Q: The target is bacterial large ribosomal subunit protein uL23, with this sequence: MAQIENVIVKPLITEKAAVATEKYNRYGFVVNLKSNKNQIKEAVESLYDVKVLSVKTNITPGKVKRVGKSIKKTSKLKKAYVELGEGQKIEFFKGI

The starting design is a 94-residue minibinder: DEDFEFILDPDNEEEMRREVENFINYLEREKVEIIKEIESEEDRRIVYDYYIESMRDLRDVFKLDISSEEKLKKIERIFDRFEERSDEIYERLQ

Folding the sequences together gives this model.
């Protein structure tokens, strides 16, 4: 079981994620593999002081790449997408 | 959850075998962790087969009575296929 402070690894900052935020008030995160949807909801609500309406998750094996004799495999990722209550938002770049 | 990286050394077959075995052990642990997190039964089967087939192909190379250079060539082809399948899996699970 992941501790609440270890549930959220980092936000997803991509053009696809930004579009989802603008259109659906939905925010993406990379999360701890051992976290479940309830833990993710609690972590986001606590960390950002917002109300989470829903959480969806997926998991992806990392990619493999060979360059000559060098082999690299990236780690697996668990992603979460949270939908916030009306009028609520998260600002990721405030206060570096 | 860390990236895994290594280099195949054709001048030292025993080291090459060890690196591939380490990679196989990494894949086995990752497989166990990922499979229980995938909800779709079809996706679970596809991902399971990806891990099992890749690990088997790598193990089988070192059972062959062929030169170290021929083993390296087979391993390189296996990783090229592995790379292609990993991209397909990644896109499928987006």
């Amino acid at each position: 079981m992941a501790q609440i402070e270890n549930v959220i690894v980092k936000p997803l900052i991509t053009e696809k994620a930004a579009v989802a935020t603008e259109k659906y008030n939905r925010y993406g995160f990379v999360v701890n593999l051992k976290s479940n949807k309830n833990q993710i909801k609690e972590a986001v609500e606590s960390l950002y002081d917002v109300k989470v309406l829903s959480v969806k998750t997926n998991i992806t094996p990392g990619k493999v790449k060979r360059v000559g004799k060098s082999i690299k495999k990236t780690s697996k990722l668990k992603k979460a997408y949270v939908e916030l209550g009306e009028g609520q938002k998260i600002e990721f770049f405030k206060g570096i | 959850d860390e990236d895994f990286e290594f280099i195949l050394d054709p001048d030292n077959e025993e080291e090459m075998r060890r690196e591939v075995e380490n990679f196989i052990n990494y894949l086995e642990r990752e497989k166990v962790e990922i499979i229980k997190e995938i909800e779709s039964e079809e996706d679970r089967r596809i991902v399971y087969d990806y891990y099992i087939e890749s690990m088997r192909d790598l193990r089988d190379v070192f059972k062959l009575d062929i030169s170290s250079e021929e083993k390296l060539k087979k391993i390189e082809r296996i990783f090229d296929r592995f790379e292609e399948r990993s991209d397909e899996i990644y896109e499928r699970l987006q």

Where does it sit?

A: Mainly along a lysine-rich stretch of target strands and loops, from Lys56 to Lys78. All structures and outcomes here are computed predictions, untested by experiment.

Q: Each round alters the best design so far, the parent sequence. Binder Glu30 and Glu37 form salt bridges with target Lys73 and Lys78. Is predicted binding preserved, improved, or reduced following Glu30 to Tyr and Glu37 to Tyr?

A: Greatly reduced, with no reliable pose. Removing two negative charges beside lysines is the likely cost.

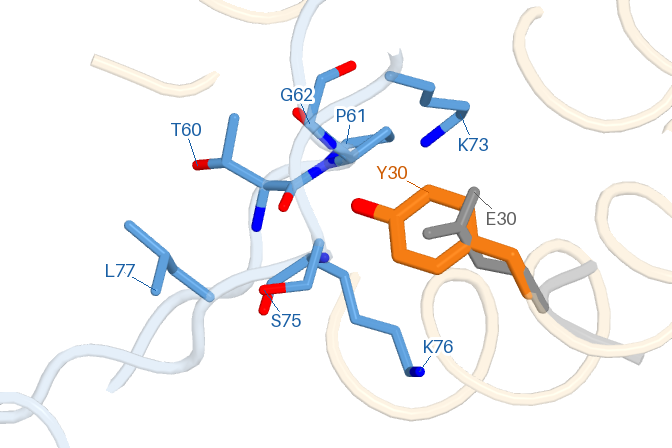
Glu30 to Tyr overlaid on the parent pose near target Lys73 and Lys76, with the old side chain gray, the new orange and target residues blue. Here and below, any dashes link polar atoms that lie close in one sampled model; some don't hold up in repeat predictions, and the text doesn't count them.

Q: Binder Phe4 and Phe6 pair backbones with target Lys73 and Ile71, and Phe6 also rests against Ile71. Would Phe4 to Tyr with Phe6 to Ser be expected to bind better or worse?

A: Worse, and the binder's placement is uncertain. Serine may leave target Ile71 without hydrophobic cover, though either substitution could contribute.

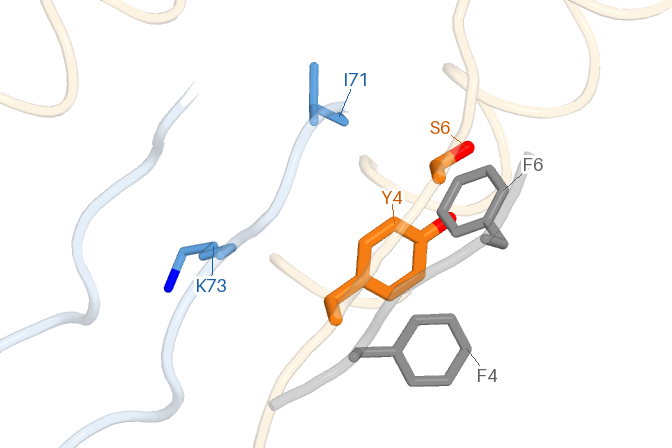
Phe4 to Tyr and Phe6 to Ser beside target Ile71 and Lys73.

Q: Binder Phe4 pairs with target Lys73, while loop residue Ile38 has no steady contact. True or false: with Phe4 to Tyr and Ile38 to Thr, predicted binding weakens.

A: False; it improves, and both enter the parent sequence. Tyr4 keeps the backbone bond and Thr38 still lacks a steady partner. Elsewhere, a salt bridge to target Lys65 appears and one to Lys78 goes. These contacts don't clearly explain the gain.

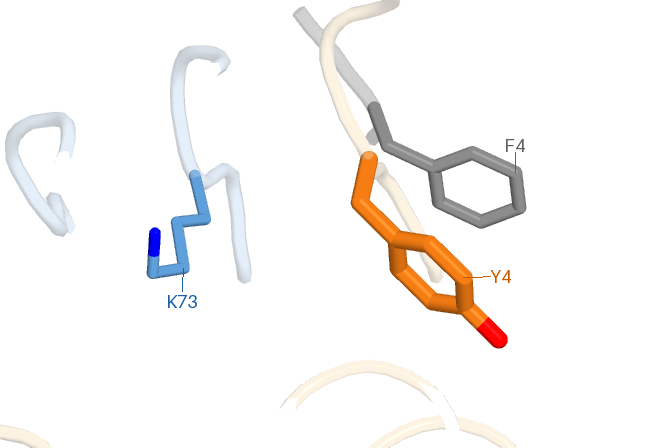
Phe4 to Tyr beside target Lys73.

Q: In the binder's first two helices, Ile34 touches target Ile59, Pro61 and Lys76, and Tyr51 touches Pro61. What happens to predicted binding following Ile34 to Val and Tyr51 to Glu?

A: It improves, and both are kept. The pose shifts: Val34 touches only target Ile59, while Glu51 meets Val64 and forms a salt bridge with Lys73. A smaller side chain and a new charge pair may together allow a better fit.

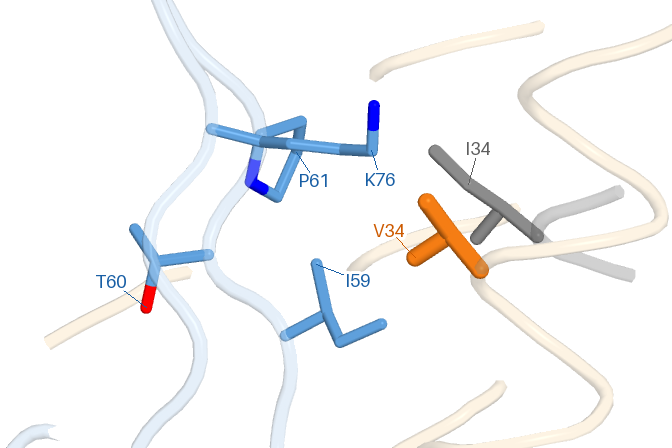
Ile34 to Val near target Ile59, Pro61 and Lys76.

Q: In the binder's third helix, Glu83 grazes target Arg66, while Tyr90 touches Lys63 and hydrogen-bonds to the Val64 backbone. Would Glu83 to Ala with Tyr90 to Glu bind better or worse?

A: Worse than the parent sequence, by prediction. Ala83 only brushes target Val64, Glu90 pairs with Lys63, and backbone bonds to Thr57 and Asn58 disappear. The new salt bridge apparently cannot offset the losses.

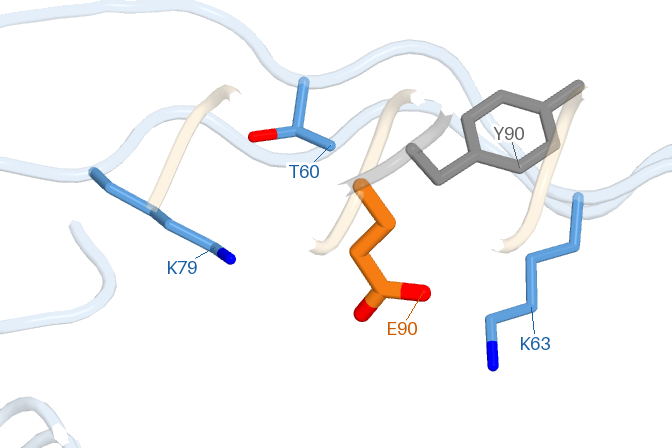
Tyr90 to Glu near target Thr60 and Lys63, with the parent overlaid on the new pose.

Q: Binder Asp3 has a salt bridge to target Lys72 and hydrogen bonds to Ser75. Binder Thr38 now touches target Asn58 and hydrogen-bonds to the Ile59 backbone. True or false: Asp3 to Glu with Thr38 to Ile weakens predicted binding.

A: True, by a wide margin. Both new residues merely skim the target. Isoleucine lacks threonine's hydroxyl, a plausible cause, but this round cannot separate the substitutions.

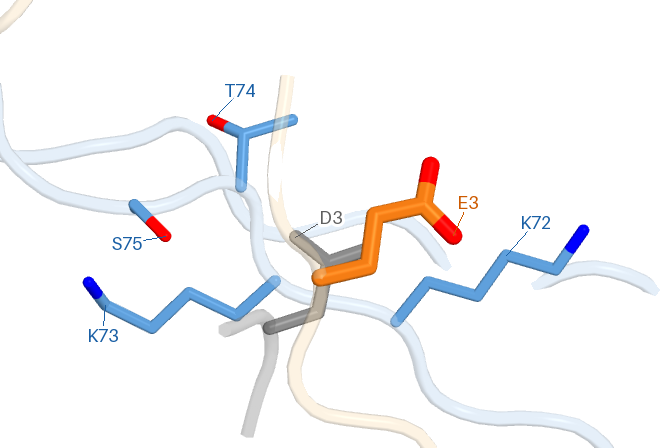
Asp3 to Glu beside target Lys72 through Ser75.

Q: Binder Val34 and Thr38 both contact target Ile59. Is modelled binding preserved, improved, or reduced following Val34 to Leu and Thr38 to Ile?

A: Sharply reduced. Leu34 additionally reaches target Pro61 and Lys76, but Ile38 loses the hydrogen bond. Extra packing seems a poor replacement for that polar anchor.

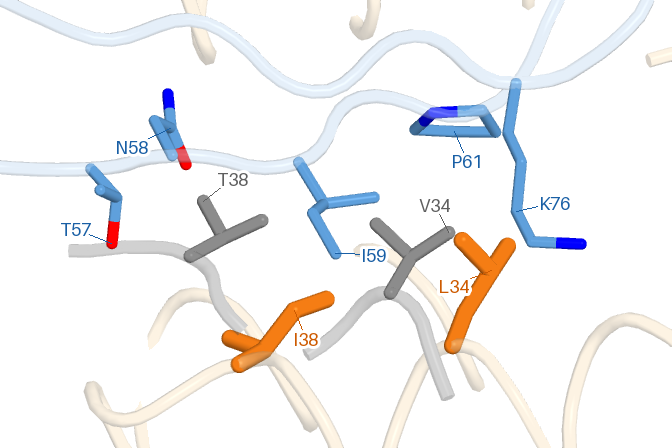
Val34 to Leu and Thr38 to Ile near target Asn58, Ile59 and Pro61.

Q: Binder Phe6 lies against target Ile71, and second-helix Tyr48 against target Pro61. Would Phe6 to Trp with Tyr48 to Glu bind better or worse?

A: Far worse in the prediction, with no dependable pose. Tryptophan may crowd the paired strands, and glutamate is probably a poor cover for proline's nonpolar ring.

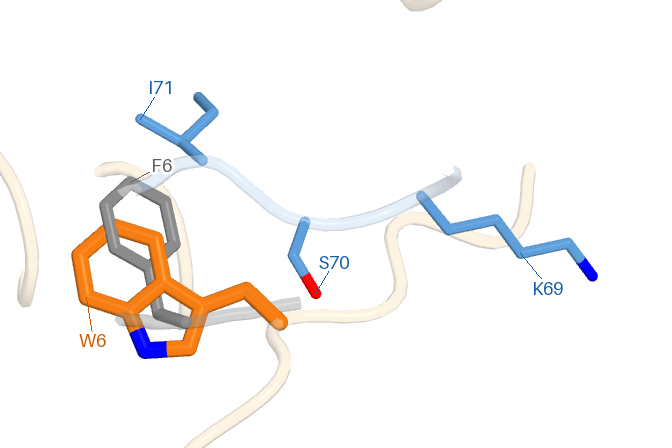
Phe6 to Trp overlaid on the parent pose near target Lys69 through Ile71.

Q: Binder Tyr4 and Thr38 bond to the target backbone at Lys73 and Ile59. True or false: reverting them, Tyr4 to Phe and Thr38 to Ile, lowers predicted binding.

A: True, substantially. Phe4 retains its backbone bond, whereas Ile38 hardly reaches target Asn58 and Ile59. That again suggests the threonine hydroxyl matters.

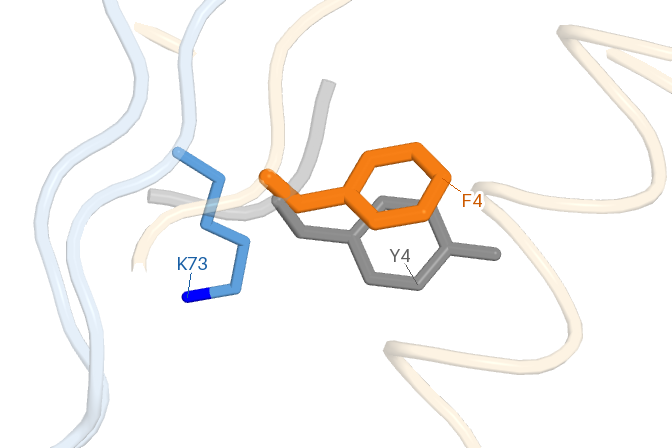
Tyr4 to Phe beside target Lys73.

Q: In the binder's first helix, Leu27 touches target Lys73 and Val34 touches Ile59. How does computed binding respond to Leu27 to Glu and Val34 to Trp?

A: It falls steeply. Glu27 gains a salt bridge with target Lys73 and Trp34 bonds to the Ile59 backbone, but binder Phe23 loses target Val64 and Lys73. The bulky tryptophan may displace the helix.

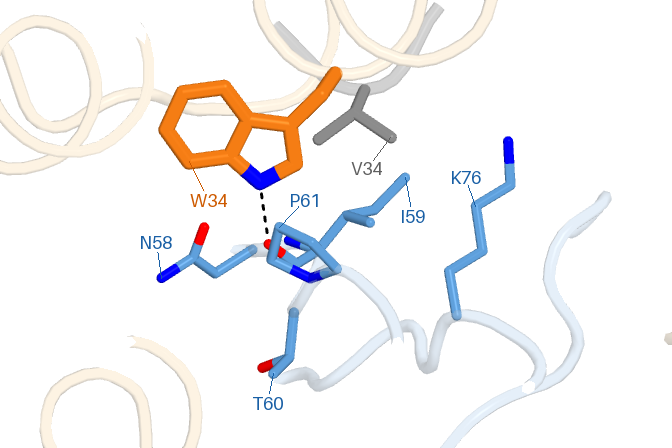
Val34 to Trp near target Ile59 and Pro61.

Q: On the binder's strand, Asp3 engages target Lys72, Thr74 and Ser75, while Ile7 brushes Lys69 and Ser70. Would Asp3 to Glu with Ile7 to Val bind better or worse?

A: Neither; predicted binding is about the same, so the parent sequence stays. Glu3 finds a salt bridge with target Lys76, and Val7 touches Lys69. Glutamate seems tolerable here, which points to Thr38 to Ile as the problem in its earlier pairing.

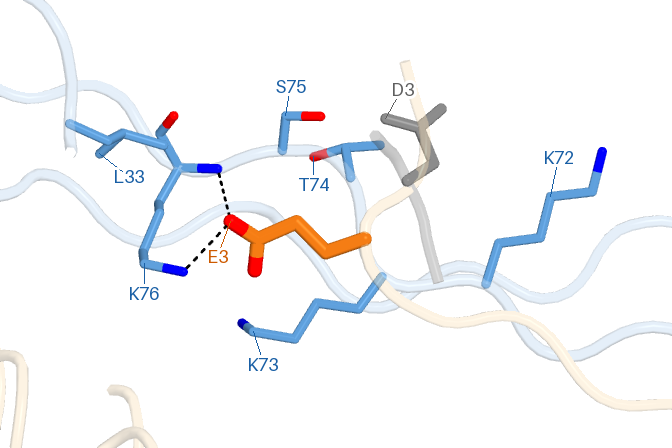
Asp3 to Glu near target Lys72, Ser75 and Lys76.

Q: Binder Glu39 pairs charges with target Lys37 and backbones with Thr57. Binder Phe79 rests against target Arg66 and Ile71. True or false: Glu39 to Asn with Phe79 to Pro weakens expected binding.

A: True, severely, and no clear pose emerges. Asparagine removes the charge, while proline removes an aromatic ring and probably distorts the third helix.

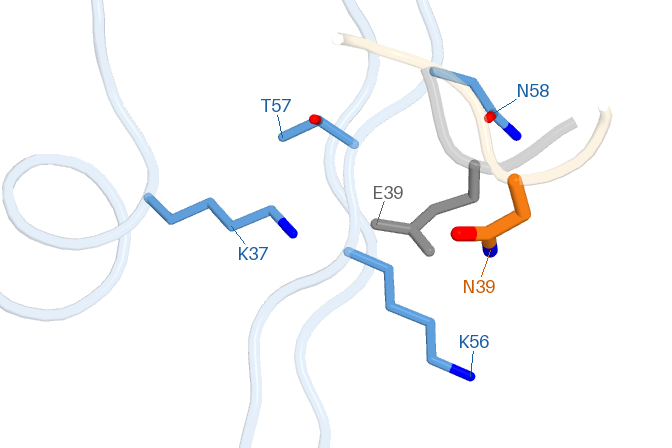
Glu39 to Asn overlaid on the parent pose near target Lys37 and Thr57.

Q: Binder Leu8 pairs backbones with target Lys69 and, like binder Phe79, covers target Ile71. Is predicted binding preserved, improved, or reduced following Leu8 to Trp and Phe79 to Asn?

A: Much reduced, leaving the pose unresolved. One oversized and one polar side chain may disrupt the hydrophobic cluster around target Ile71.

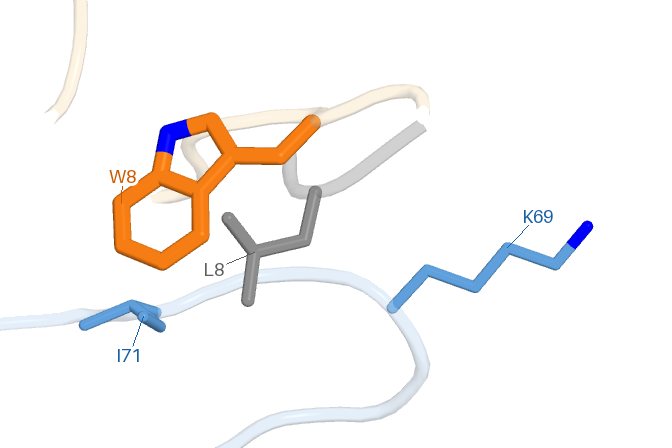
Leu8 to Trp overlaid on the parent pose near target Lys69 and Ile71.

Q: Binder Leu8 holds target Lys69 and Ile71, and binder Glu51 holds Val64 and Lys73. Would Leu8 to Pro with Glu51 to Tyr bind better or worse?

A: Worse, as modelled. The pose shifts, Pro8 keeps only glancing contact, and Tyr51 returns to target Pro61 without the salt bridge. Proline also lacks the amide hydrogen used in backbone pairing, so both may hurt.

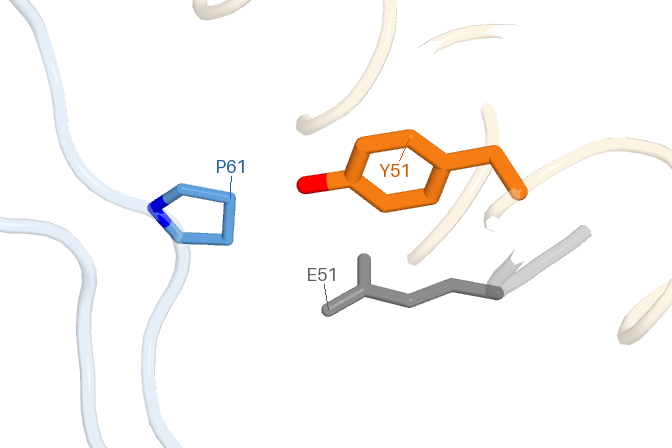
Glu51 to Tyr near target Pro61, with the parent overlaid on the new pose.

Q: Binder Leu8 covers target Ile71, and binder Glu30 now pairs with target Lys76. True or false: with Leu8 to Ala and Glu30 to Arg, predicted binding drops.

A: True, and heavily; the binder cannot be placed reliably. Alanine offers less nonpolar surface, and arginine probably repels the nearby lysines.

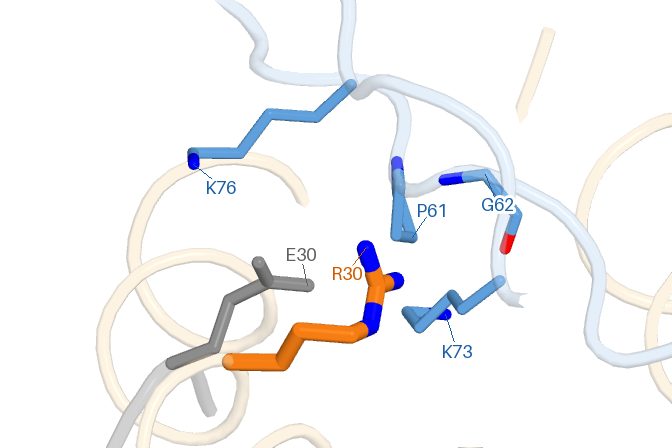
Glu30 to Arg overlaid on the parent pose near target Lys73 and Lys76.

Q: Binder Glu37 contacts target Thr57 and Ile59 and has a salt bridge to Lys78. In the binder's third helix, Phe82 touches target Val64. How does predicted binding change following Glu37 to Gln and Phe82 to Tyr?

A: It improves, and both join the parent sequence. Gln37 keeps those partners, now hydrogen-bonding to target Lys78. Tyr82 still touches target Val64 and adds a hydrogen bond to its backbone. Gaining a bond without sacrificing packing may help, though neither substitution is tested alone.

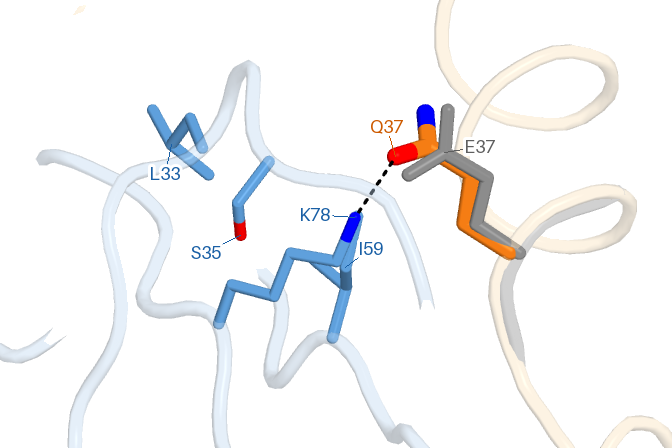
Glu37 to Gln near target Ile59 and Lys78.

Q: Binder Val34 still touches target Ile59, and Thr38 bonds to its backbone. Would Val34 to Leu with Thr38 to Leu bind better or worse than this parent sequence?

A: Far worse, by prediction, with no trustworthy pose. Like isoleucine, leucine at 38 cannot supply the side-chain hydrogen bond, and added bulk at 34 may compound that.

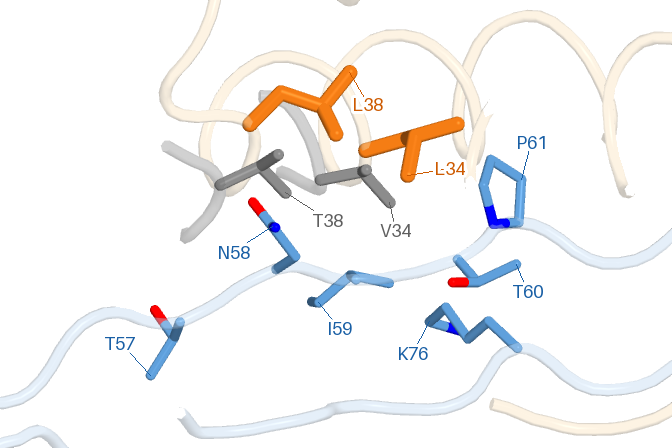
Val34 to Leu and Thr38 to Leu overlaid on the parent pose near target Asn58 and Ile59.

Q: Binder Asp1 pairs backbones with target Ser75, while binder Leu72 has no lasting contact. True or false: Asp1 to Pro with Leu72 to Pro weakens modelled binding.

A: False; it is about as good, and the parent sequence stays. Pro1 retains backbone bonding to target Ser75, and Pro72 remains without a partner. Neither original side chain appears essential to the interface.

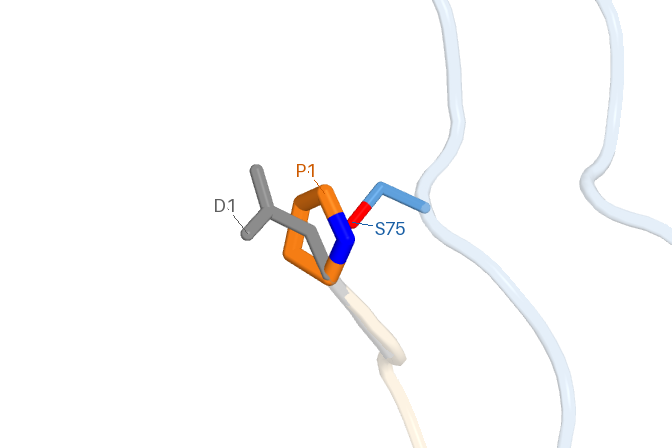
Asp1 to Pro beside target Ser75.

Q: In the binder's third helix, Glu76 grazes target Arg66 and Asp87 has a salt bridge to Lys63. Is predicted binding preserved, improved, or reduced following Glu76 to Asp and Asp87 to Tyr?

A: Preserved, and neither is kept. Asp76 gains a salt bridge with target Arg66 while Tyr87 loses steady contact, so the effects may cancel.

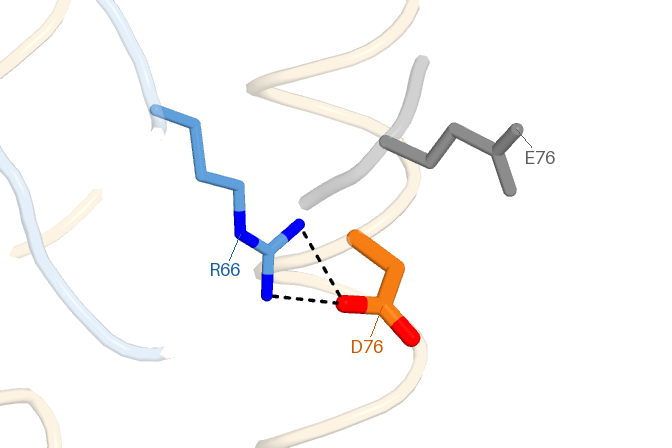
Glu76 to Asp beside target Arg66.

Q: Which design is best overall?

A: The one carrying Phe4 to Tyr, Ile34 to Val, Glu37 to Gln, Ile38 to Thr, Tyr51 to Glu and Phe82 to Tyr. It has a confidently modelled interface and is predicted to bind far better than the start: DEDYEFILDPDNEEEMRREVENFINYLEREKVEVIKQTESEEDRRIVYDYEIESMRDLRDVFKLDISSEEKLKKIERIFDRYEERSDEIYERLQ

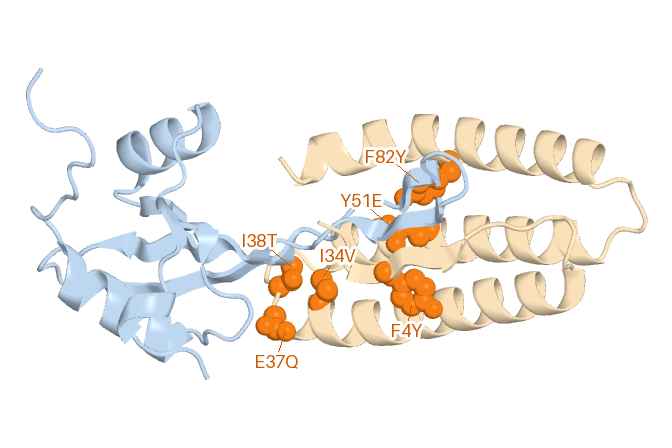
The final complex, with the target pale blue, the binder pale orange and side chains that differ from the start as orange spheres.

Q: What does this target want from a binder?

A: The predictions favor a binder strand, around positions 3 to 8, paired with the backbone of target Lys69 to Lys73, with hydrophobic Phe6, Leu8 and Phe79 enclosing target Ile71. They favor acids at binder positions 30, 39 and 51, facing target Lys76, Lys37 and Lys73. Near target Ile59 they prefer compact Val34 and accept neutral Gln37, while the hydroxyls of binder Thr38 and Tyr82 appear suited to the target backbone at Ile59 and Val64.

Because substitutions come in pairs, individual roles remain inferences. Still, the predictions disfavor extra bulk at binder position 34, nonpolar residues at 38, positive charge at 30, proline at 8 or 79, and large changes in size or polarity around target Ile71.